A binder to this site on the dioxygenase ferredoxin protein from Nitrososphaerota faced a mixed chemical problem. The surface, made of loops and short strands, set exposed nonpolar side chains beside charged groups and open backbone, so covering the greasy parts risked stripping polar atoms of their water. Changes to a nanobody were tried in turn, each on the best design so far, termed the reference. All structures and binding outcomes described here came from computation, not from measurement.

Target sequence: MVAWSRVCMVDDVPEGGVAGFGDLLVSRIGGEVRVTARKCTHADADLSCGFAGPDGVRCPLHLSVFDTRDGRPLNPPATEPLRTYNVKIDGGGVYVEQ

Starting nanobody: QVQLQESGGGLVQAGGSLRLSCAASGSFSRIILMGWYRQAPGKEREFVAAISVGGDIGYADSVKGRFTISRDNAKNTVYLQMNSLKPEDTAVYYCAVSFLGRGSAAYWGQGTQVTVSS

Residues were numbered sequentially along each chain, without an antibody scheme. In the starting model, binder L33, Y37 and A96 gathered around target F51, while binder I32 lay against target P60 and binder F47 against target R58.

Design 1 was L33→Y + S104→N. Binder L33, in CDR1, rested on target G50, F51 and P60, and S104, in CDR3, grazed target V18 and S48. The modelled interaction became much weaker, and the nanobody could not be placed reliably. Tyrosine may have been too bulky, although the two changes were not separated.

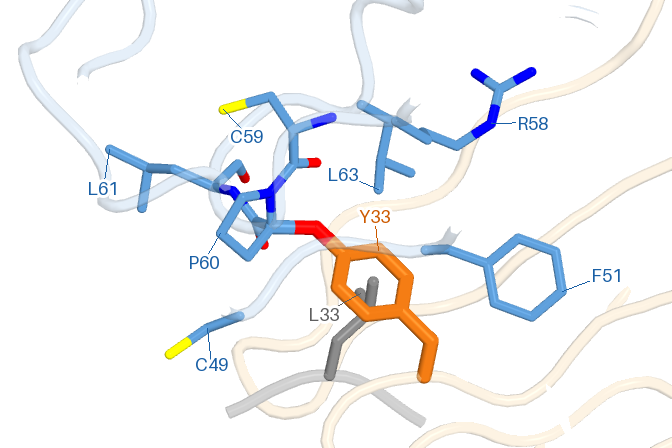
Binder L33→Y near target F51 and P60, with the old side chain gray, the new one orange and target residues blue. In every panel, a dashed line is a polar contact in that particular model; some don't hold up in repeat predictions, and the text doesn't count them.

Design 2, G35→S + A96→R, altered a CDR1 glycine that lay just within reach of target F51 and a CDR3 alanine that pressed against it. A far weaker modelled interaction resulted, with no dependable binding geometry. Larger, more polar side chains probably took up room that the phenyl ring needed.

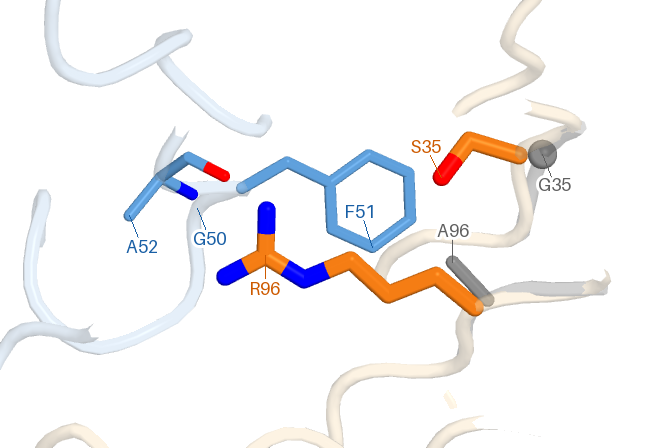
Binder G35→S + A96→R, laid onto the earlier design's pose, with target G50, F51 and A52.

Design 3 combined S52→T + S104→M. Binder S52, in CDR2, contacted target L61 and hydrogen-bonded to its backbone, while S104 sat at the fringe of target V18 and S48. The modelled interaction grew stronger, and both changes entered the reference. T52 lay against target L63, M104 only brushed target S48 and C49, and binder D56 eased away from target H62. Added nonpolar contact may have helped, but neither change could be credited alone.

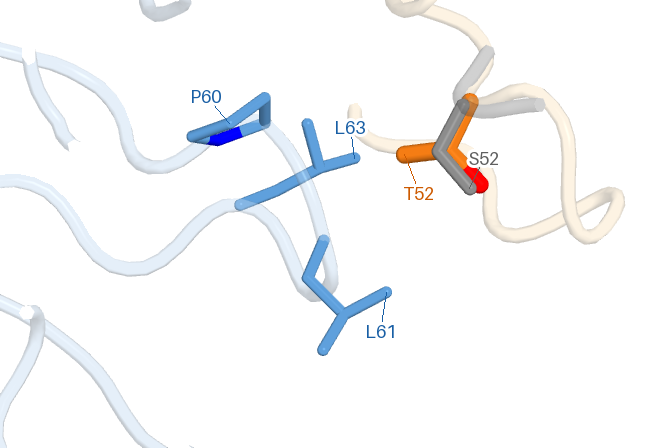
Binder S52→T beside target P60, L61 and L63.

Design 4 introduced L33→M + A50→V. The leucine covered target G50, F51 and P60, and the CDR2 alanine lightly touched target F51, R58 and L63. This pair weakened the modelled interaction. M33 kept the leucine's partners, V50 settled against target F51 and L63, and binder S98 also reached F51. The contacts did not explain the loss.

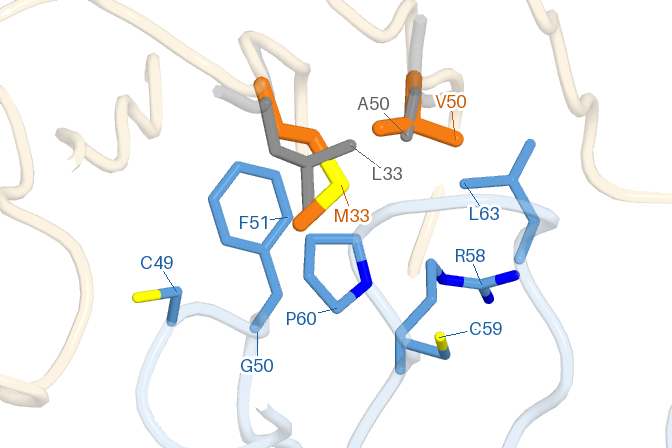
Binder L33→M + A50→V with target G50, F51, P60 and L63.

In design 5, S98→G + R102→K, both changes fell in CDR3. Binder S98 hydrogen-bonded to the backbone of target C49, and R102 lay near the like charge of target R38. The modelled interaction was weaker. G98 made only glancing contact with target C49 and F51, as did K102 with target S48 and C49. Losing the serine hydroxyl plausibly cost more than any relief of repulsion returned.

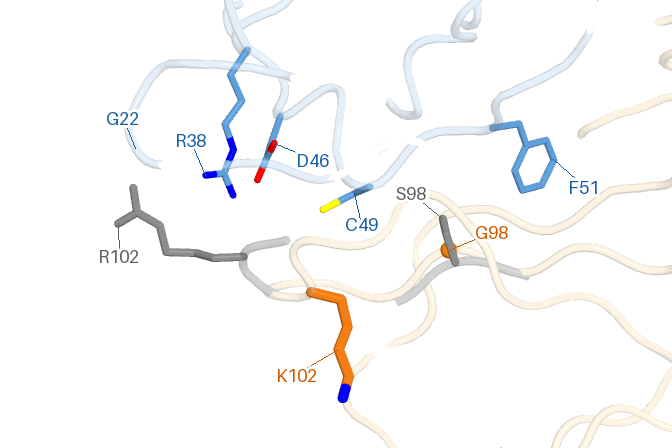
Binder S98→G + R102→K near target R38, C49 and F51.

Design 6 made the single change G58→L, at a CDR2 position that scarcely reached target L63. The modelled interaction weakened, even though the leucine now lay against L63. With the charged target R58 nearby, a purely nonpolar side chain may have been a poor match.

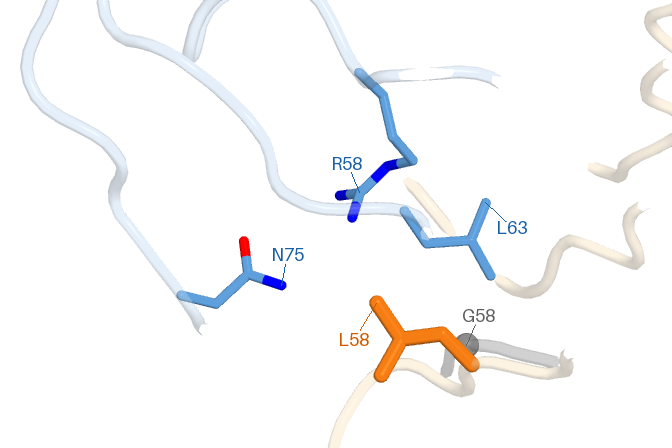
Binder G58→L beside target R58 and L63.

Design 7, L33→V, shortened the side chain that spanned target G50, F51 and P60. The result was a weaker modelled interaction. Valine retained F51 and P60 but not G50, which suggested that a shorter residue, branched next to the backbone, filled this space less well than leucine.

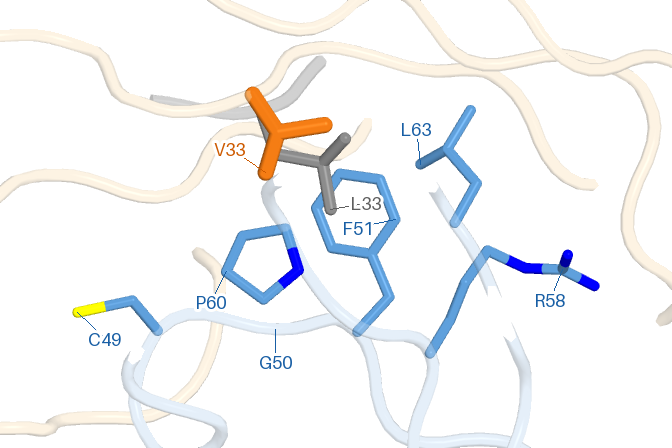
Binder L33→V with target G50, F51 and P60.

Design 8, A105→G, removed a methyl group from a CDR3 residue in marginal contact with target P14 and V18. The modelled interaction strengthened, and this design became the reference. Backbone-to-backbone hydrogen bonds formed from binder G105 to target S48 and from binder G103 to target G20. Binder M104 came to rest on target P14 and A19, although L33 lost its contact with target G50. Glycine's small size and flexibility probably let the loop lie closer to the target.

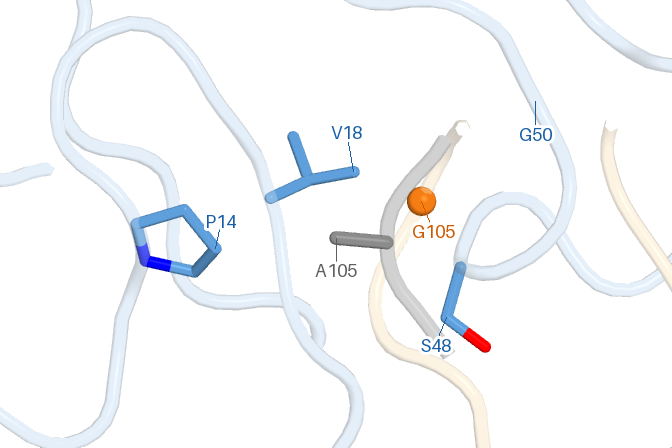
Binder A105→G near target P14, V18 and S48.

Design 9 carried T52→L. In the current reference, this threonine lay against target L61 and L63. The modelled interaction came out much weaker, and no trustworthy arrangement of the complex emerged. Since serine and threonine had both been accommodated, leucine was probably too large.

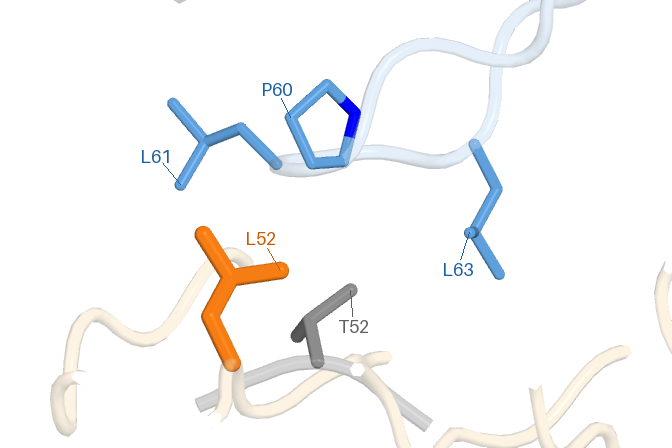
Binder T52→L beside target P60, L61 and L63.

Design 10, G103→T, added a side chain to the CDR3 residue whose backbone bonded to that of target G20. The modelled interaction was essentially unchanged, and the reference kept its glycine. T103 preserved the bond and met target R38, while packing against target C49 passed from binder S98 to I32. A contact made through the backbone apparently left some freedom in the side chain.

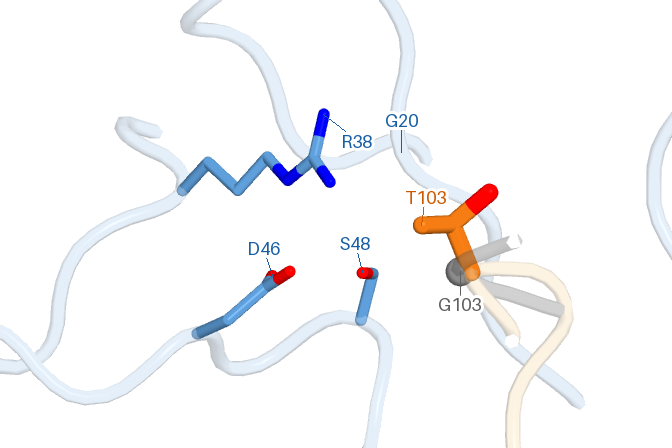
Binder G103→T with target G20 and R38.

Design 11 paired F99→V + G105→Q in CDR3. Binder F99 skimmed target C49, and G105 shared a backbone hydrogen bond with target S48. Together the changes made the modelled interaction weaker. V99 remained peripheral, Q105 contacted target P14 in place of the S48 bond, and binder I32 again displaced S98 in packing against target C49. A side chain at 105 may have hindered the loop's close approach, though the valine could also have contributed.

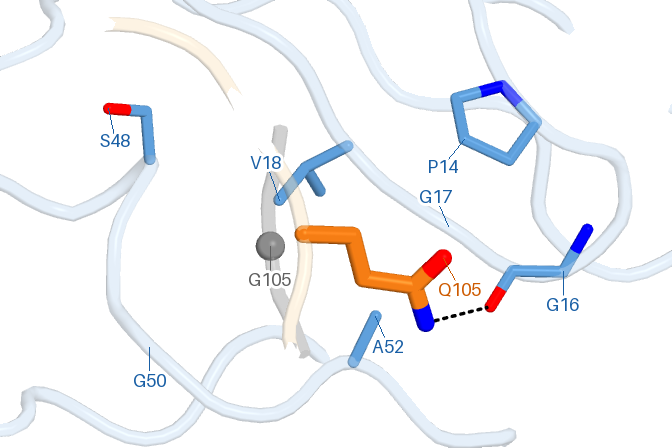
Binder G105→Q near target P14, V18 and S48.

Design 12 was G58→D + A106→P. The glycine lay at the edge of target L63, and the CDR3 alanine leaned on target F51. A stronger modelled interaction followed, and both changes were carried forward. Binder D58 formed a salt bridge with target R58 and contacted target L63, while P106 stayed on F51. Binder L33 regained target G50 and S98 bonded to that residue's backbone, but binder G105 lost its bond to target S48. Charge pairing, a loop stiffened by proline, or both could have accounted for the gain.

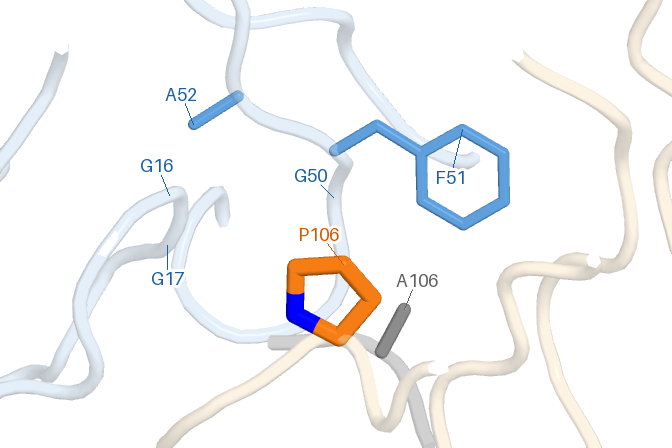
Binder A106→P beside target G50, F51 and A52.

Design 13, L33→I + A50→F, replaced two residues that bordered target F51, the leucine also covering target G50 and P60. The modelled interaction weakened sharply, leaving no reliable placement from which to read contacts. A phenyl ring in place of a methyl group probably crowded F51, and isoleucine's different branching may have added to the mismatch.

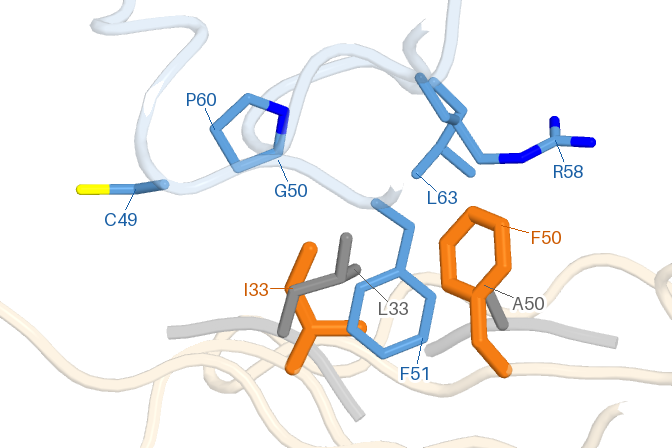
Binder L33→I + A50→F with target F51, P60 and L63.

Design 14 introduced L33→Q + A96→S. Both original residues presented hydrocarbon to target F51, and L33 also met target G50 and P60. The modelled interaction was far weaker. Q33 contacted target F51, P60 and L63, and S96 still touched F51. Binder G105 recovered its bond to target S48, but binder D58 left target L63 and S98 lost its bond to target G50. Burying polar groups against a nonpolar ring was a likely penalty.

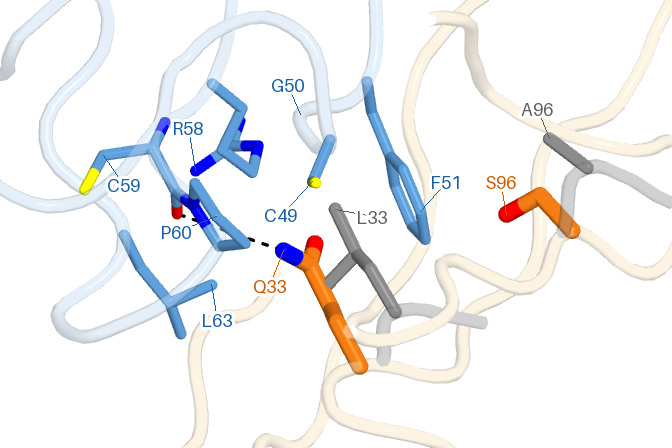
Binder L33→Q + A96→S near target G50, F51 and P60.

Design 15, D56→E, lengthened a CDR2 acid that lay loosely beside target L61, H62 and L63. The modelled interaction held about level, so the change was not kept. Glutamate reached far enough to rest on H62, but this contact at the rim seemed to add little.

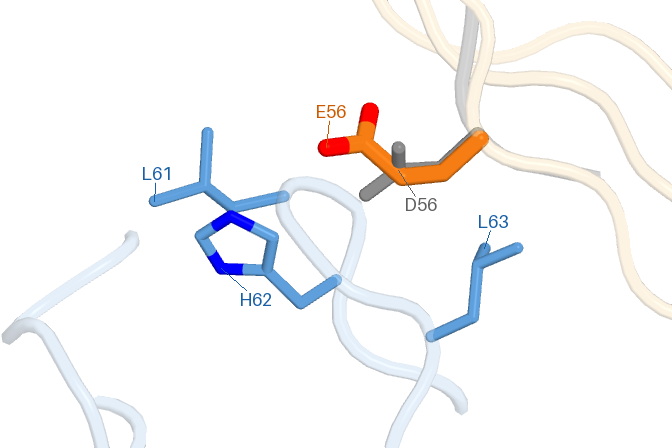
Binder D56→E beside target L61, H62 and L63.

Design 16 combined L33→H + I57→L. Binder L33 sat over target G50, F51 and P60, whereas I57, in CDR2, only grazed target L63. The pair greatly weakened the modelled interaction, and the nanobody shifted on the target. H33 contacted F51 and P60 and hydrogen-bonded to the P60 backbone, while L57 stayed marginal. Binder T52 gained target L61, and R102 bonded to the backbone of target G22 but approached the positive target R38. Binder S98 lost its packing with target C49 and its bond to G50, and G103 lost its bond to target G20. Accommodating the polar ring may have pulled CDR3 out of position.

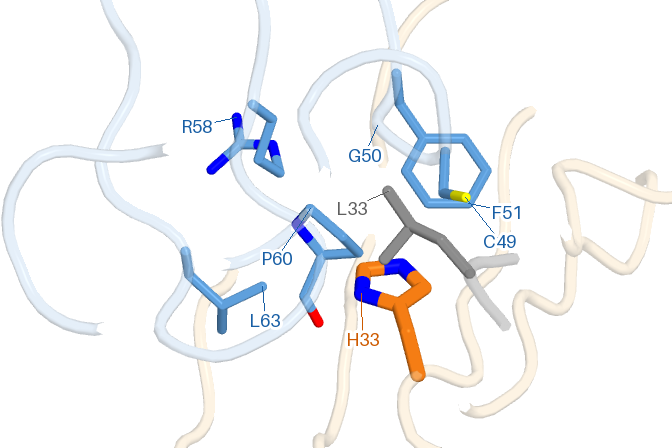
Binder L33→H with target G50, F51 and P60.

In design 17, V97→I + S98→H, the CDR3 valine had made little contact with target F51, while the serine had lain against target C49 and bonded to the backbone of C49 and G50. The modelled interaction became weaker. I97 remained at the margin, and H98 bonded to the backbone of target S48 and G50 while contacting C49 and G50. Binder I32 moved from target P60 to C49, so the larger residue may have disturbed its neighbours despite forming hydrogen bonds.

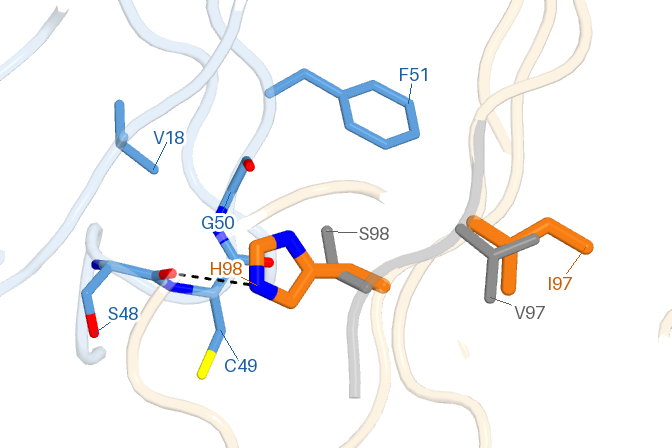
Binder V97→I + S98→H near target S48, C49, G50 and F51.

Design 18, S98→M + P106→N, replaced the serine bonded to target C49 and G50 and the proline resting on target F51. A much weaker modelled interaction resulted. M98 touched C49 without the hydrogen bonds, and N106 kept F51 while bonding to the backbone of target A52. Binder I32, G103 and M104 lost their respective contacts with target P60, G20 and P14. Removing both the hydroxyl and the proline's rigidity probably unsettled CDR3.

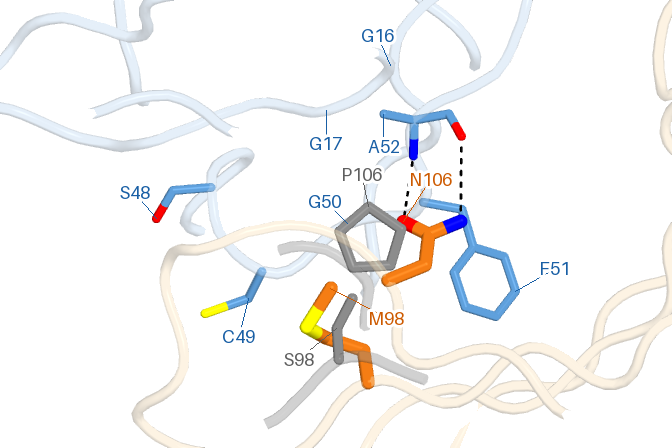
Binder S98→M + P106→N with target C49, G50, F51 and A52.

Design 12 was the best overall. It carried S52→T + G58→D + S104→M + A105→G + A106→P, and its modelled interaction was far stronger than that of the starting nanobody, with a confidently predicted interface.

Final nanobody: QVQLQESGGGLVQAGGSLRLSCAASGSFSRIILMGWYRQAPGKEREFVAAITVGGDIDYADSVKGRFTISRDNAKNTVYLQMNSLKPEDTAVYYCAVSFLGRGMGPYWGQGTQVTVSS

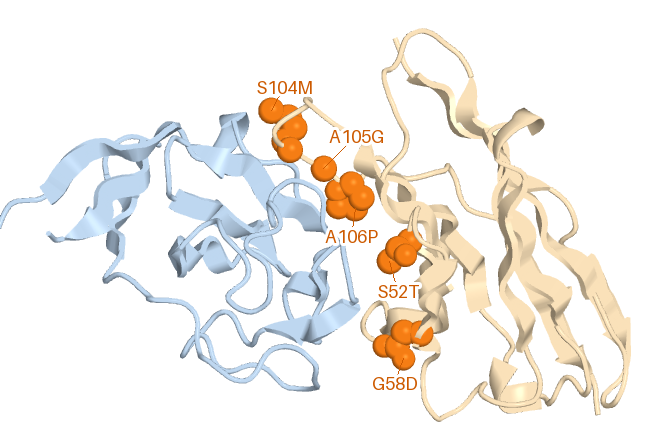
The whole final complex, with the target pale blue, the binder pale orange and side chains that differ from the start as orange spheres.

Taken together, the predictions favored a close, nonpolar enclosure of target F51, built from binder L33, Y37, A50, A96 and P106, with I32 and L33 covering target P60. Leucine was preferred at 33 and alanine at 50 and 96, although among their replacements only L33→V was examined alone. Along the target's exposed backbone, the predictions favored a close-lying CDR3, with a small hydroxyl side chain at 98 bonding to target C49 and G50, binder G103 bonding to target G20, and glycine at 105, which in the final model bonded to target V18. Binder M104 covered target P14 and A19. In CDR2, the models preferred a small residue such as threonine at 52, against target L63, and an acid at 58, facing target R58. Framework residues E44, F47 and W108 met target P54, R58 and G16, respectively, but were never varied, and binder positions 56 and 103 each tolerated a change without benefit. The predictions disfavored designs with added bulk or polarity around target F51, leucine at binder 52 or 58, a side chain at 105, or no serine at 98, even when these brought new contacts.